Antibody substitutions against a ParE toxin

The target is the ParE toxin of the type II toxin-antitoxin system parDE from Algoriphagus. The site is a largely helical surface that mixes charged, polar and hydrophobic side chains.

Target sequence: MEFVWTYNASEEYIQILEYLEKKWSLRVANKFVQDVDEKLELLLTNYYTFQKVEEKKVQKFLINKHITLFYLVEGKKIVLLHFWNNSQDPNKLSL

Starting antibody Fv: VH: EVQLVESGGGLVKPGGSLKLSCAASGFKIEDYGMSWVRQTPEKRLEWVAMIRALTGYTYYPDSVKGRFTISRDNAKNTLYLQMSSLRSEDTAMYYCARAERPYYFDYWGQGTLVTVSA VL: DIQMTQSPASQSASLGESVTITCLASQTIDKYLAWYQQKPGKSPQLLIYAASKLADGVPSRFSGSGSGTKFSFKISSLQAEDFVSYYCQQGYDYPLTFGGGTKLEIK

Here is the predicted structure of the unmutated complex.
Amino acid sequence: MEFVWTYNASEEYIQILEYLEKKWSLRVANKFVQDVDEKLELLLTNYYTFQKVEEKKVQKFLINKHITLFYLVEGKKIVLLHFWNNSQDPNKLSL
Amino acid sequence: EVQLVESGGGLVKPGGSLKLSCAASGFKIEDYGMSWVRQTPEKRLEWVAMIRALTGYTYYPDSVKGRFTISRDNAKNTLYLQMSSLRSEDTAMYYCARAERPYYFDYWGQGTLVTVSA
Amino acid sequence: DIQMTQSPASQSASLGESVTITCLASQTIDKYLAWYQQKPGKSPQLLIYAASKLADGVPSRFSGSGSGTKFSFKISSLQAEDFVSYYCQQGYDYPLTFGGGTKLEIK
């Protein structure tokens, strides 16, 4: 089981990090990296434990109160689609 | 293959200016954080500048803030360090480095020597 | 600023021995620590990132451990090419800072 980062997810992730670093500190940006890594590990553990996730259906997972991860499962891959700021207009989310 | 090649070092008097260049190949500098790190004659390593990939935000330690400017030309795949108001303590080997997460430098150039002497 | 205190400043050892180098941070840096090797006349080269993860192509005789404020770097079964200098670096917060270095010398 492996994670696949789409262009959109990768760019959004980097944008969040650079924003946090500038507006708050490098420490806060590094904390976000840690939070994402921990949540991805939890997602992987949950997948192996329950195995109830349907193929190719978009799902979401809260990273923190501000950011939601959108993903799907395709075979042995967890495809990361978006790191979404929860305050954004949900109609702008392209899946 | 990733390569970083610095140039522009030399001898300069205190108060002078110098512009360093770093030509990158094997990757696009716009996709990575890029940094300058210097090594003093006493062999101490000191970080001196960072520029971020997407936003272009820049960061400096207090020792060089206001005197050094990191910049890049993405079309030329080249990183720059403009140094002004140079002091004897700025004498060092200056390395160009690519920054990776979690904030470490995975590729370094060979360095260019800057000597600030009266 | 986060100060990195690296020890020892120099160490003598024989081929095939193991050595341990320590870095202490003045405040927690979580696991945001890297180790570099520097051969005479060359630039630093990354060995370890995130305190314990080996960079690509780095031999398994190199290892790192620690979190928070205390970090260790170990070379097992020393080879001739390992008798060079080593530096730690914290990536937790700006300004990014390095340890003072350790020069490893052959007995």
């Amino acid at each position: 089981m492996e994670f696949v980062w789409t262009y959109n997810a990768s760019e959004e992730y980097i944008q969040i990090l650079e924003y946090l670093e500038k507006k708050w500190s490098l420490r806060v940006a590094n904390k976000f990296v840690q939070d994402v890594d921990e949540k991805l590990e939890l997602l992987l553990t949950n997948y192996y434990t329950f195995q109830k996730v349907e193929e190719k259906k978009v799902q979401k997972f809260l990273i923190n109160k501000h950011i939601t991860l959108f993903y799907l499962v395709e075979g042995k891959k967890i495809v990361l689609l978006h790191f979404w700021n929860n305050s954004q207009d949900p109609n702008k989310l392209s899946l | 293959e990733v390569q970083l090649v610095e140039s522009g070092g030399g001898l300069v008097k205190p108060g002078g200016s110098l512009k360093l260049s770093c030509a990158a190949s094997g990757f696009k500098i716009e996709d990575y954080g890029m940094s300058w790190v210097r090594q003093t004659p006493e062999k101490r390593l000191e970080w001196v500048a960072m520029i971020r990939a997407l936003t272009g935000y820049t960061y400096y330690p207090d020792s060089v803030k206001g005197r050094f400017t990191i910049s890049r030309d993405n079309a030329k795949n080249t990183l720059y360090l403009q140094m002004s108001s140079l002091r004897s303590e700025d004498t060092a080997m200056y390395y160009c480095a690519r920054a990776e997460r979690p904030y470490y430098f995975d590729y370094w150039g060979q360095g260019t020597l800057v000597t600030v002497s009266a | 600023d986060i100060q990195m205190t690296q020890s020892p400043a120099s160490q003598s050892a024989s081929l095939g021995e193991s050595v341990t180098i320590t870095c202490l941070a003045s405040q927690t840096i979580d696991k945001y620590l890297a180790w570099y090797q520097q051969k005479p006349g060359k630039s630093p080269q990354l060995l370890i990132y995130a305190a314990s993860k080996l960079a690509d192509g780095v031999p398994s005789r190199f290892s790192g451990s620690g979190s928070g404020t205390k970090f260790s770097f170990k070379i097992s079964s020393l080879q001739a090419e390992d008798f060079v200098s080593y530096y730690c670096q914290q990536g937790y917060d700006y300004p990014l800072t390095f340890g003072g270095g350790t020069k490893l010398e052959i007995k």

H: and L: mark the antibody's heavy and light chains, each numbered sequentially; residues without a prefix belong to the target. Every structure and binding effect here is a computed estimate, not a measurement. The working design is the best one so far, beginning with the starting Fv.

Q: Does L:Y94->F in CDR-L3 compromise recognition of the target?

A: Yes, recognition is predicted to suffer. The tyrosine hydrogen-bonds to E21 and rests against E21 and L26. Phenylalanine, lacking the hydroxyl, keeps only L26, and H:R52 also stops packing against E21. Weaker support around this glutamate may explain the decline.

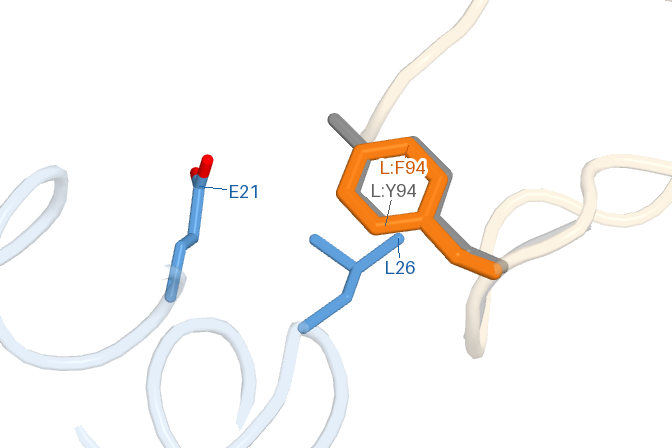
L:Y94->F beside E21 and L26, with the old side chain gray, the new one orange and target residues blue. These views use one predicted model apiece and draw its polar contacts as dashes; the text counts only contacts that most of the models share.

Q: Could H:Y59->R/L:Y94->I weaken the interaction?

A: Yes, it likely weakens it greatly, and no reliable pose emerges. Both tyrosines lie against E21, with H:Y59 in CDR-H2 also reaching K22. Removing both rings may strip that patch of support, but their separate effects are unknown.

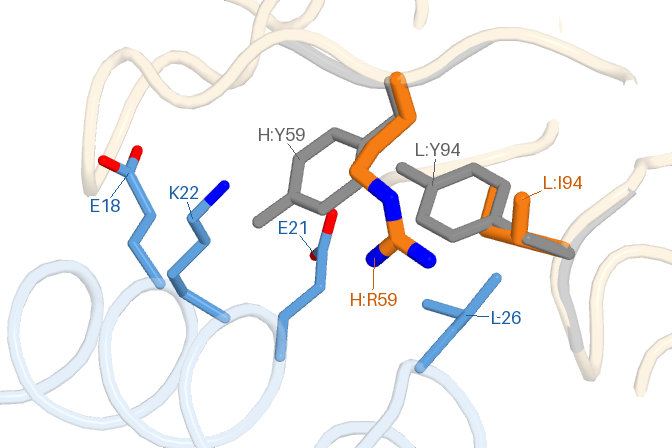
H:Y59->R/L:Y94->I overlaid on the earlier pose, with E18, E21, K22 and L26.

Q: Would H:R52->Y in CDR-H2 make the binder better?

A: Probably not; it looks far worse, with no dependable placement on the target. The arginine lies along E18 and E21 and forms a salt bridge with E21. A broad, rigid ring may fit poorly where that flexible chain sits.

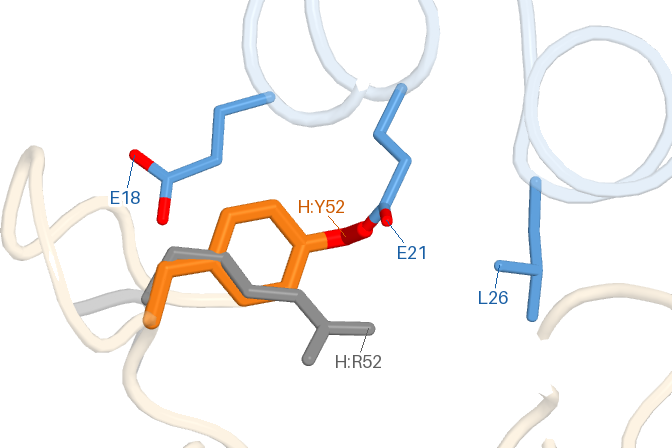
H:R52->Y near E18, E21 and L26.

Q: Claim: H:L54->G/L:D30->N and the working design bind about equally. True or false?

A: False; the variant is predicted to bind much worse. In CDR-H2, the leucine covers E11, I14 and Q15 while its backbone hydrogen-bonds to E18. Glycine only grazes E18. In CDR-L1, L:N30 turns a marginal contact with Q34 into a hydrogen bond, so the heavy-chain loss is the likelier cause.

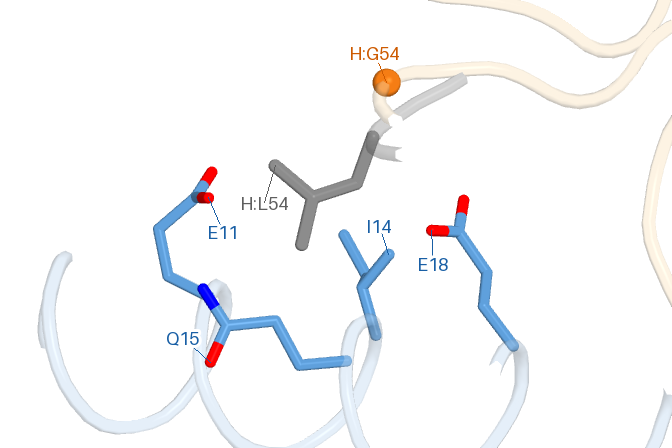
H:L54->G with E11, I14, Q15 and E18.

Q: May I ask whether H:A53->V/H:T55->S binds less or more avidly than the working design?

A: Less avidly, by prediction. Both CDR-H2 positions keep their backbone hydrogen bonds to E18, and serine reproduces threonine's side-chain bond and packing there. The contacts leave the decline unexplained.

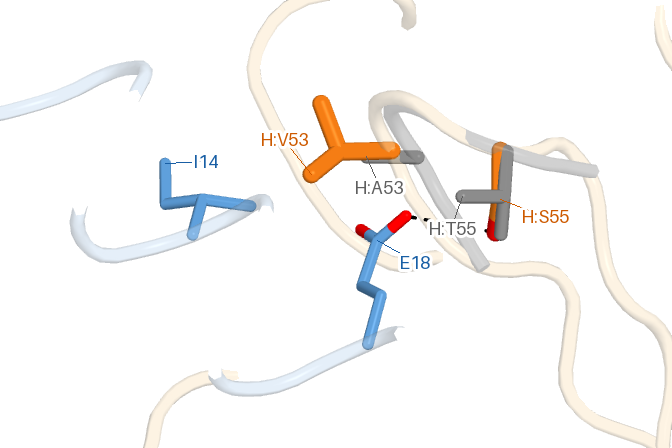
H:A53->V/H:T55->S beside I14 and E18.

Q: Does H:A53->K/H:L54->I/L:D30->Y/L:Y32->F compromise recognition?

A: No, predicted recognition improves, and this becomes the working design. H:K53 adds a salt bridge to E11 and leans on I14. H:I54 covers I14, Q15 and E18, and both residues keep their backbone bonds to E18. In CDR-L1, L:Y30 settles against Q34, while L:F32 gives up a hydrogen bond to the N30 backbone but spreads across N30, V33 and Q34.

Nearby, H:T55 loses its side-chain bond to E18 and L:Y92 its backbone bond to R27, though they gain packing on K22 and N30, respectively. Charge pairing and broader coverage plausibly outweigh the losses, but no single substitution can take the credit.

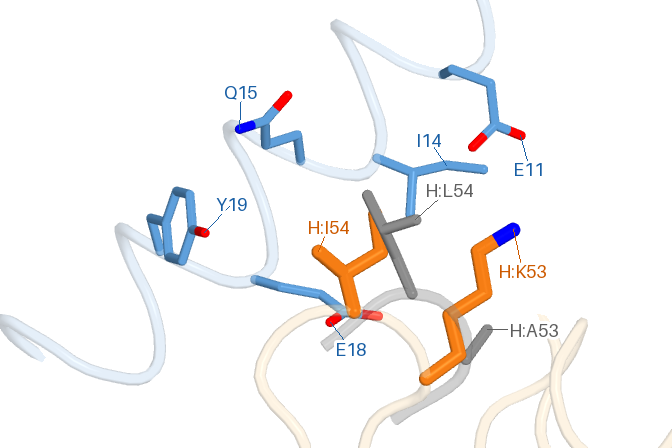
H:A53->K/H:L54->I with E11, I14, Q15, E18 and Y19.

Q: Could L:Y92->D in CDR-L3 weaken the interaction?

A: Unlikely; it is predicted to strengthen it, and the substitution is carried forward. Tyrosine rests against R27 and N30, whereas aspartate forms a salt bridge with R27 and preserves the backbone bond to N30. Although L:F32 slips off Q34, the arginine appears better served by an opposite charge than by a ring.

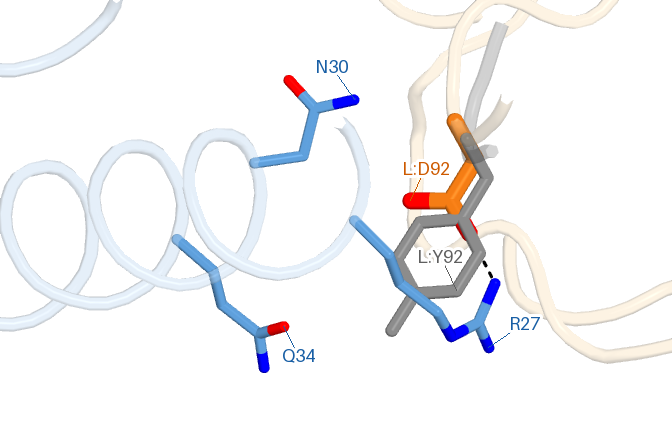
L:Y92->D among R27, N30 and Q34.

Q: Would H:I54->F/H:Y57->D make the binder better?

A: Probably not; it looks about unchanged, so the working design stays. Phenylalanine extends the contact to E11, and H:D57 in CDR-H2 adds a salt bridge to K22, which the tyrosine only lies against. However, H:T55 loses its packing on E18 and K22, so gains and losses may cancel.

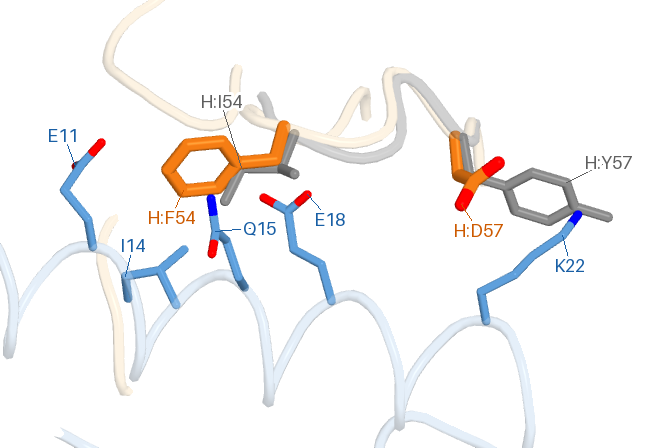
H:I54->F/H:Y57->D with E11, I14, Q15, E18 and K22.

Q: Claim: H:I54->T and the working design bind about equally. True or false?

A: False; the variant is expected to bind worse. Threonine keeps the backbone bond to E18 but no longer covers I14, Q15 and E18. H:T55 regains its side-chain bond to E18 while leaving K22, and H:R101 in CDR-H3 leaves I14. Together with the glycine design, this suggests that H:54 needs a sizeable hydrophobic side chain.

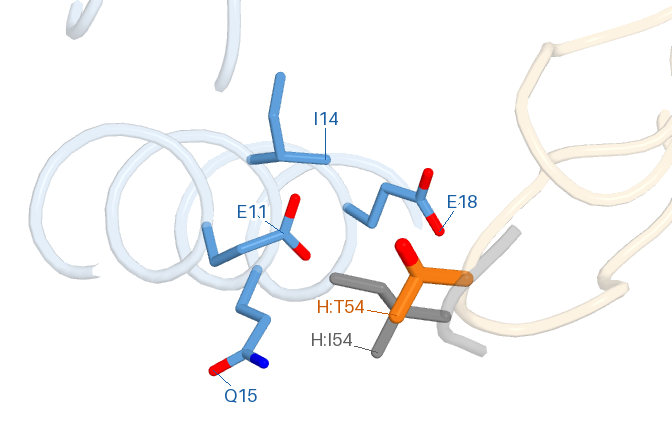
H:I54->T beside E11, I14, Q15 and E18.

Q: Does H:R52->K/H:I54->Q/H:T55->K/L:D93->L bind less or more avidly than the working design?

A: Much less avidly, in a prediction that yields no trustworthy pose. The substitutions disturb the residues around E18 and E21, make H:54 polar and remove an acidic CDR-L3 residue lying against R27. Any of these could contribute.

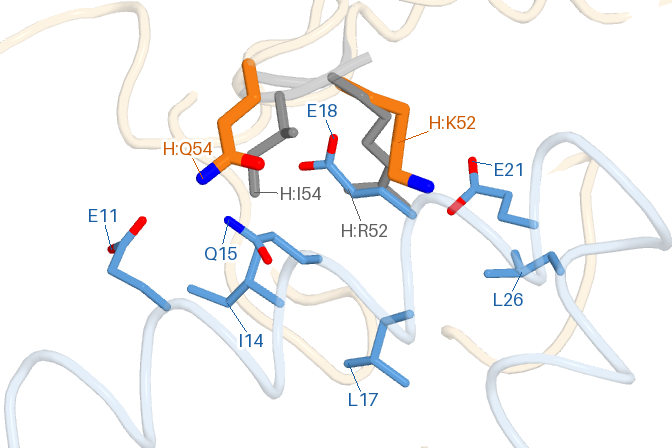
H:R52->K/H:I54->Q overlaid on the earlier pose, with E11, I14, Q15, L17, E18, E21 and L26.

Q: Does H:R52->A/H:Y57->D compromise recognition?

A: No, computed recognition improves, and both substitutions enter the working design. Alanine still touches E18 but gives up the salt bridge to E21. H:D57 lies against K22, this time without a salt bridge. H:T55 recovers its side-chain bond to E18, while its contact with K22 and that of H:R101 with I14 disappear.

The contacts do not clearly account for the gain. Smaller side chains may let the loop settle better, which would fit the poor showing of tyrosine at H:52. The arginine's salt bridge, at least, seems dispensable here.

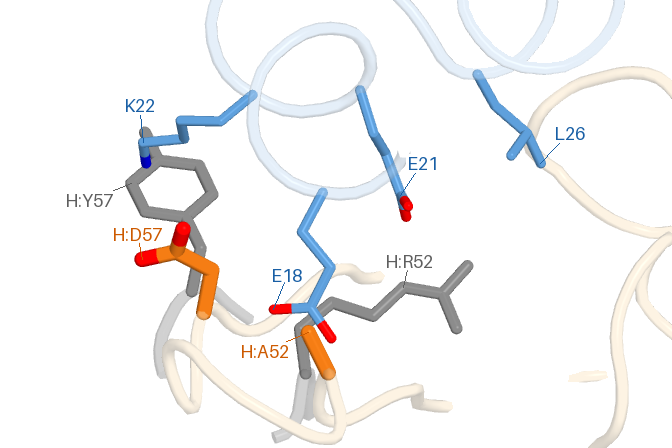
H:R52->A/H:Y57->D with E18, E21, K22 and L26.

Q: Could H:G33->S in CDR-H1 weaken the interaction?

A: Unlikely; it is predicted to stay similar, and glycine is retained. Neither residue touches the target consistently, so the added hydroxyl presumably has little to act on.

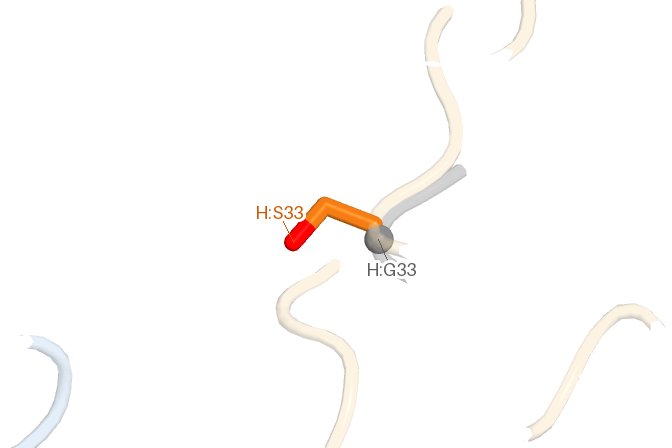
H:G33->S, with no target residue near enough to draw.

Q: Would H:Y59->F/L:G91->K/L:D92->N/L:D93->G make the binder better?

A: Probably not; it looks far worse, and its pose is uncertain. In the working design, L:G91 and L:D92 hydrogen-bond to N30 through their backbones, and both aspartates engage R27. Removing their charges and adding a lysine could repel R27 and crowd the loop. The hydroxyl of H:Y59, a residue beside E21, also goes, so the cause cannot be isolated.

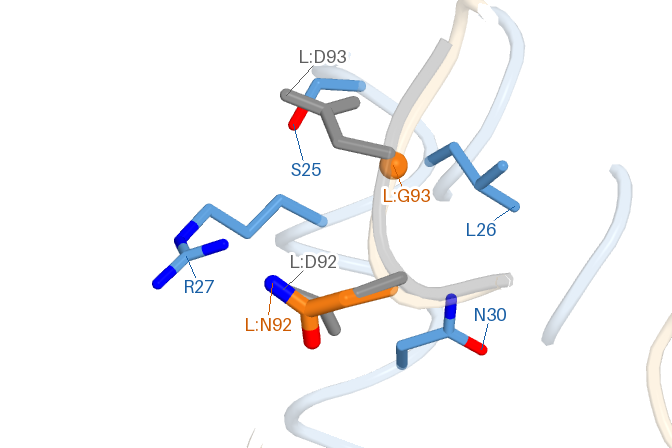
L:D92->N/L:D93->G overlaid on the earlier pose, with S25, L26, R27 and N30.

Q: Claim: H:Y59->Q/L:Y30->F/L:G91->H/L:Y94->E and the working design bind about equally. True or false?

A: False; modelled binding is much worse. L:E94 still touches L26 but replaces a hydrogen bond to E21 with a nearby negative charge, and H:Q59 scarcely reaches E21. L:F30 and L:H91 preserve the contacts with Q34 and N30. Repulsion and lost packing at E21 are plausible causes, despite new contacts from H:D57 to K22, H:R101 to I14 and H:Y103 to E21.

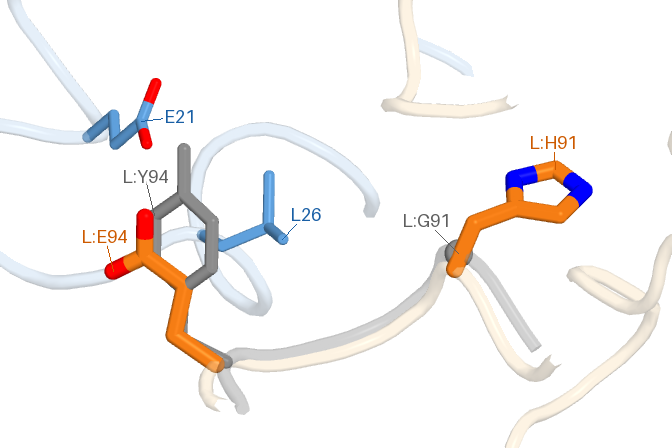
L:G91->H/L:Y94->E with E21 and L26.

Q: Does L:Y94->F bind less or more avidly when made in the present working design?

A: About equally avidly, by prediction, and tyrosine stays. Phenylalanine again keeps L26 and loses E21, but now H:Y103 in CDR-H3 packs against E21. That may compensate for a loss that is costly in the starting Fv: a substitution's effect can depend on its neighbours.

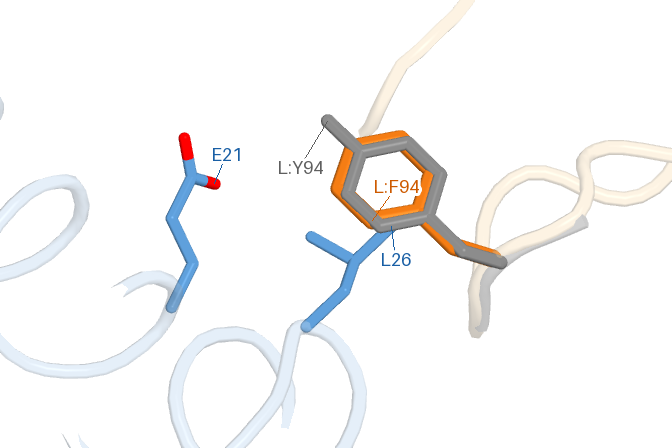
L:Y94->F next to E21 and L26.

Q: Does L:Y30->N compromise recognition?

A: No, predicted recognition is essentially unaffected, and the substitution is not kept. Asparagine only brushes Q34, where tyrosine packs, but neighbouring L:K31 gains a salt bridge to D37. One contact may offset the other.

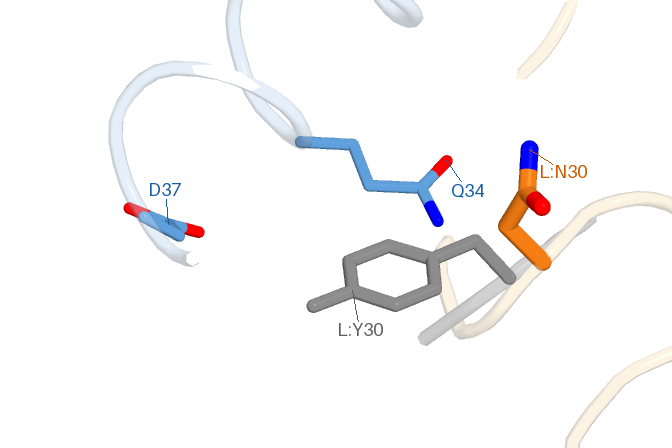
L:Y30->N near Q34 and D37.

Q: Could H:Y103->L weaken the interaction?

A: Unlikely; it is expected to stay similar, leaving the working design unchanged. Leucine loses the hydrogen bond to E21 but maintains the hydrophobic contact with L26. That bond may be expendable while other residues attend to E21.

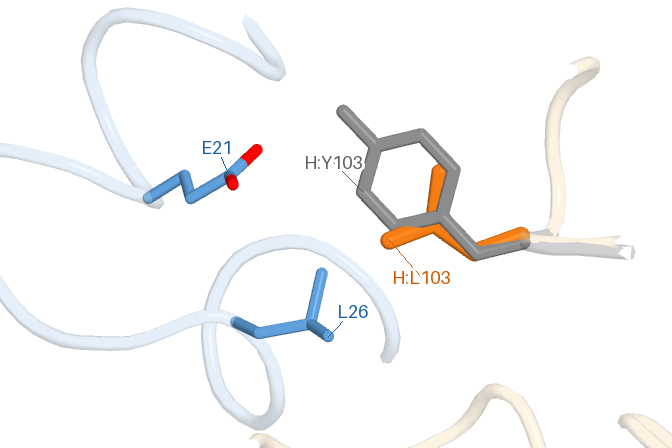
H:Y103->L beside E21 and L26.

The best design overall carries H:R52->A/H:A53->K/H:L54->I/H:Y57->D/L:D30->Y/L:Y32->F/L:Y92->D. It is predicted to bind far better than the starting Fv, with a confidently modelled interface.

Final sequence: VH: EVQLVESGGGLVKPGGSLKLSCAASGFKIEDYGMSWVRQTPEKRLEWVAMIAKITGDTYYPDSVKGRFTISRDNAKNTLYLQMSSLRSEDTAMYYCARAERPYYFDYWGQGTLVTVSA VL: DIQMTQSPASQSASLGESVTITCLASQTIYKFLAWYQQKPGKSPQLLIYAASKLADGVPSRFSGSGSGTKFSFKISSLQAEDFVSYYCQQGDDYPLTFGGGTKLEIK

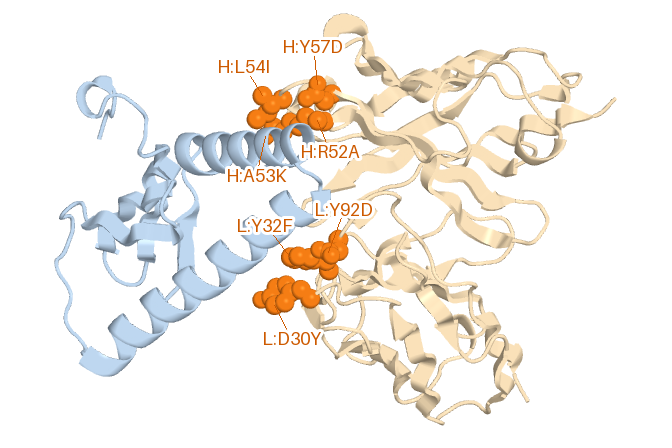
The final complex, with the target pale blue, the binder pale orange and side chains that differ from the start as orange spheres.

The predictions favor a CDR-H2 that holds E18 through the backbones of H:53 to H:55, with a sizeable hydrophobic residue at H:54 covering I14 and Q15. Lysine at H:53 facing E11, alanine at H:52 and aspartate at H:57 beside K22 all belong to favorable combinations, though none is tested alone.

In the middle of the site, they favor surrounding E21 with H:Y59, L:Y94, H:Y103 and the positive H:R101, while hydrophobic side chains at L:94 and H:103 cover L26. On the light chain, the clearest preference is aspartate at L:92 facing R27, supported by L:D93 and backbone bonds from L:91 and L:92 to N30. L:F32 covers N30 and V33, while L:30 tolerates either tyrosine or asparagine.

The predictions argue against tyrosine at H:52 and a small or polar residue at H:54. Combinations that replace both H:Y59 and L:Y94, put an acid beside E21 or strip the negative charge facing R27 also look best avoided.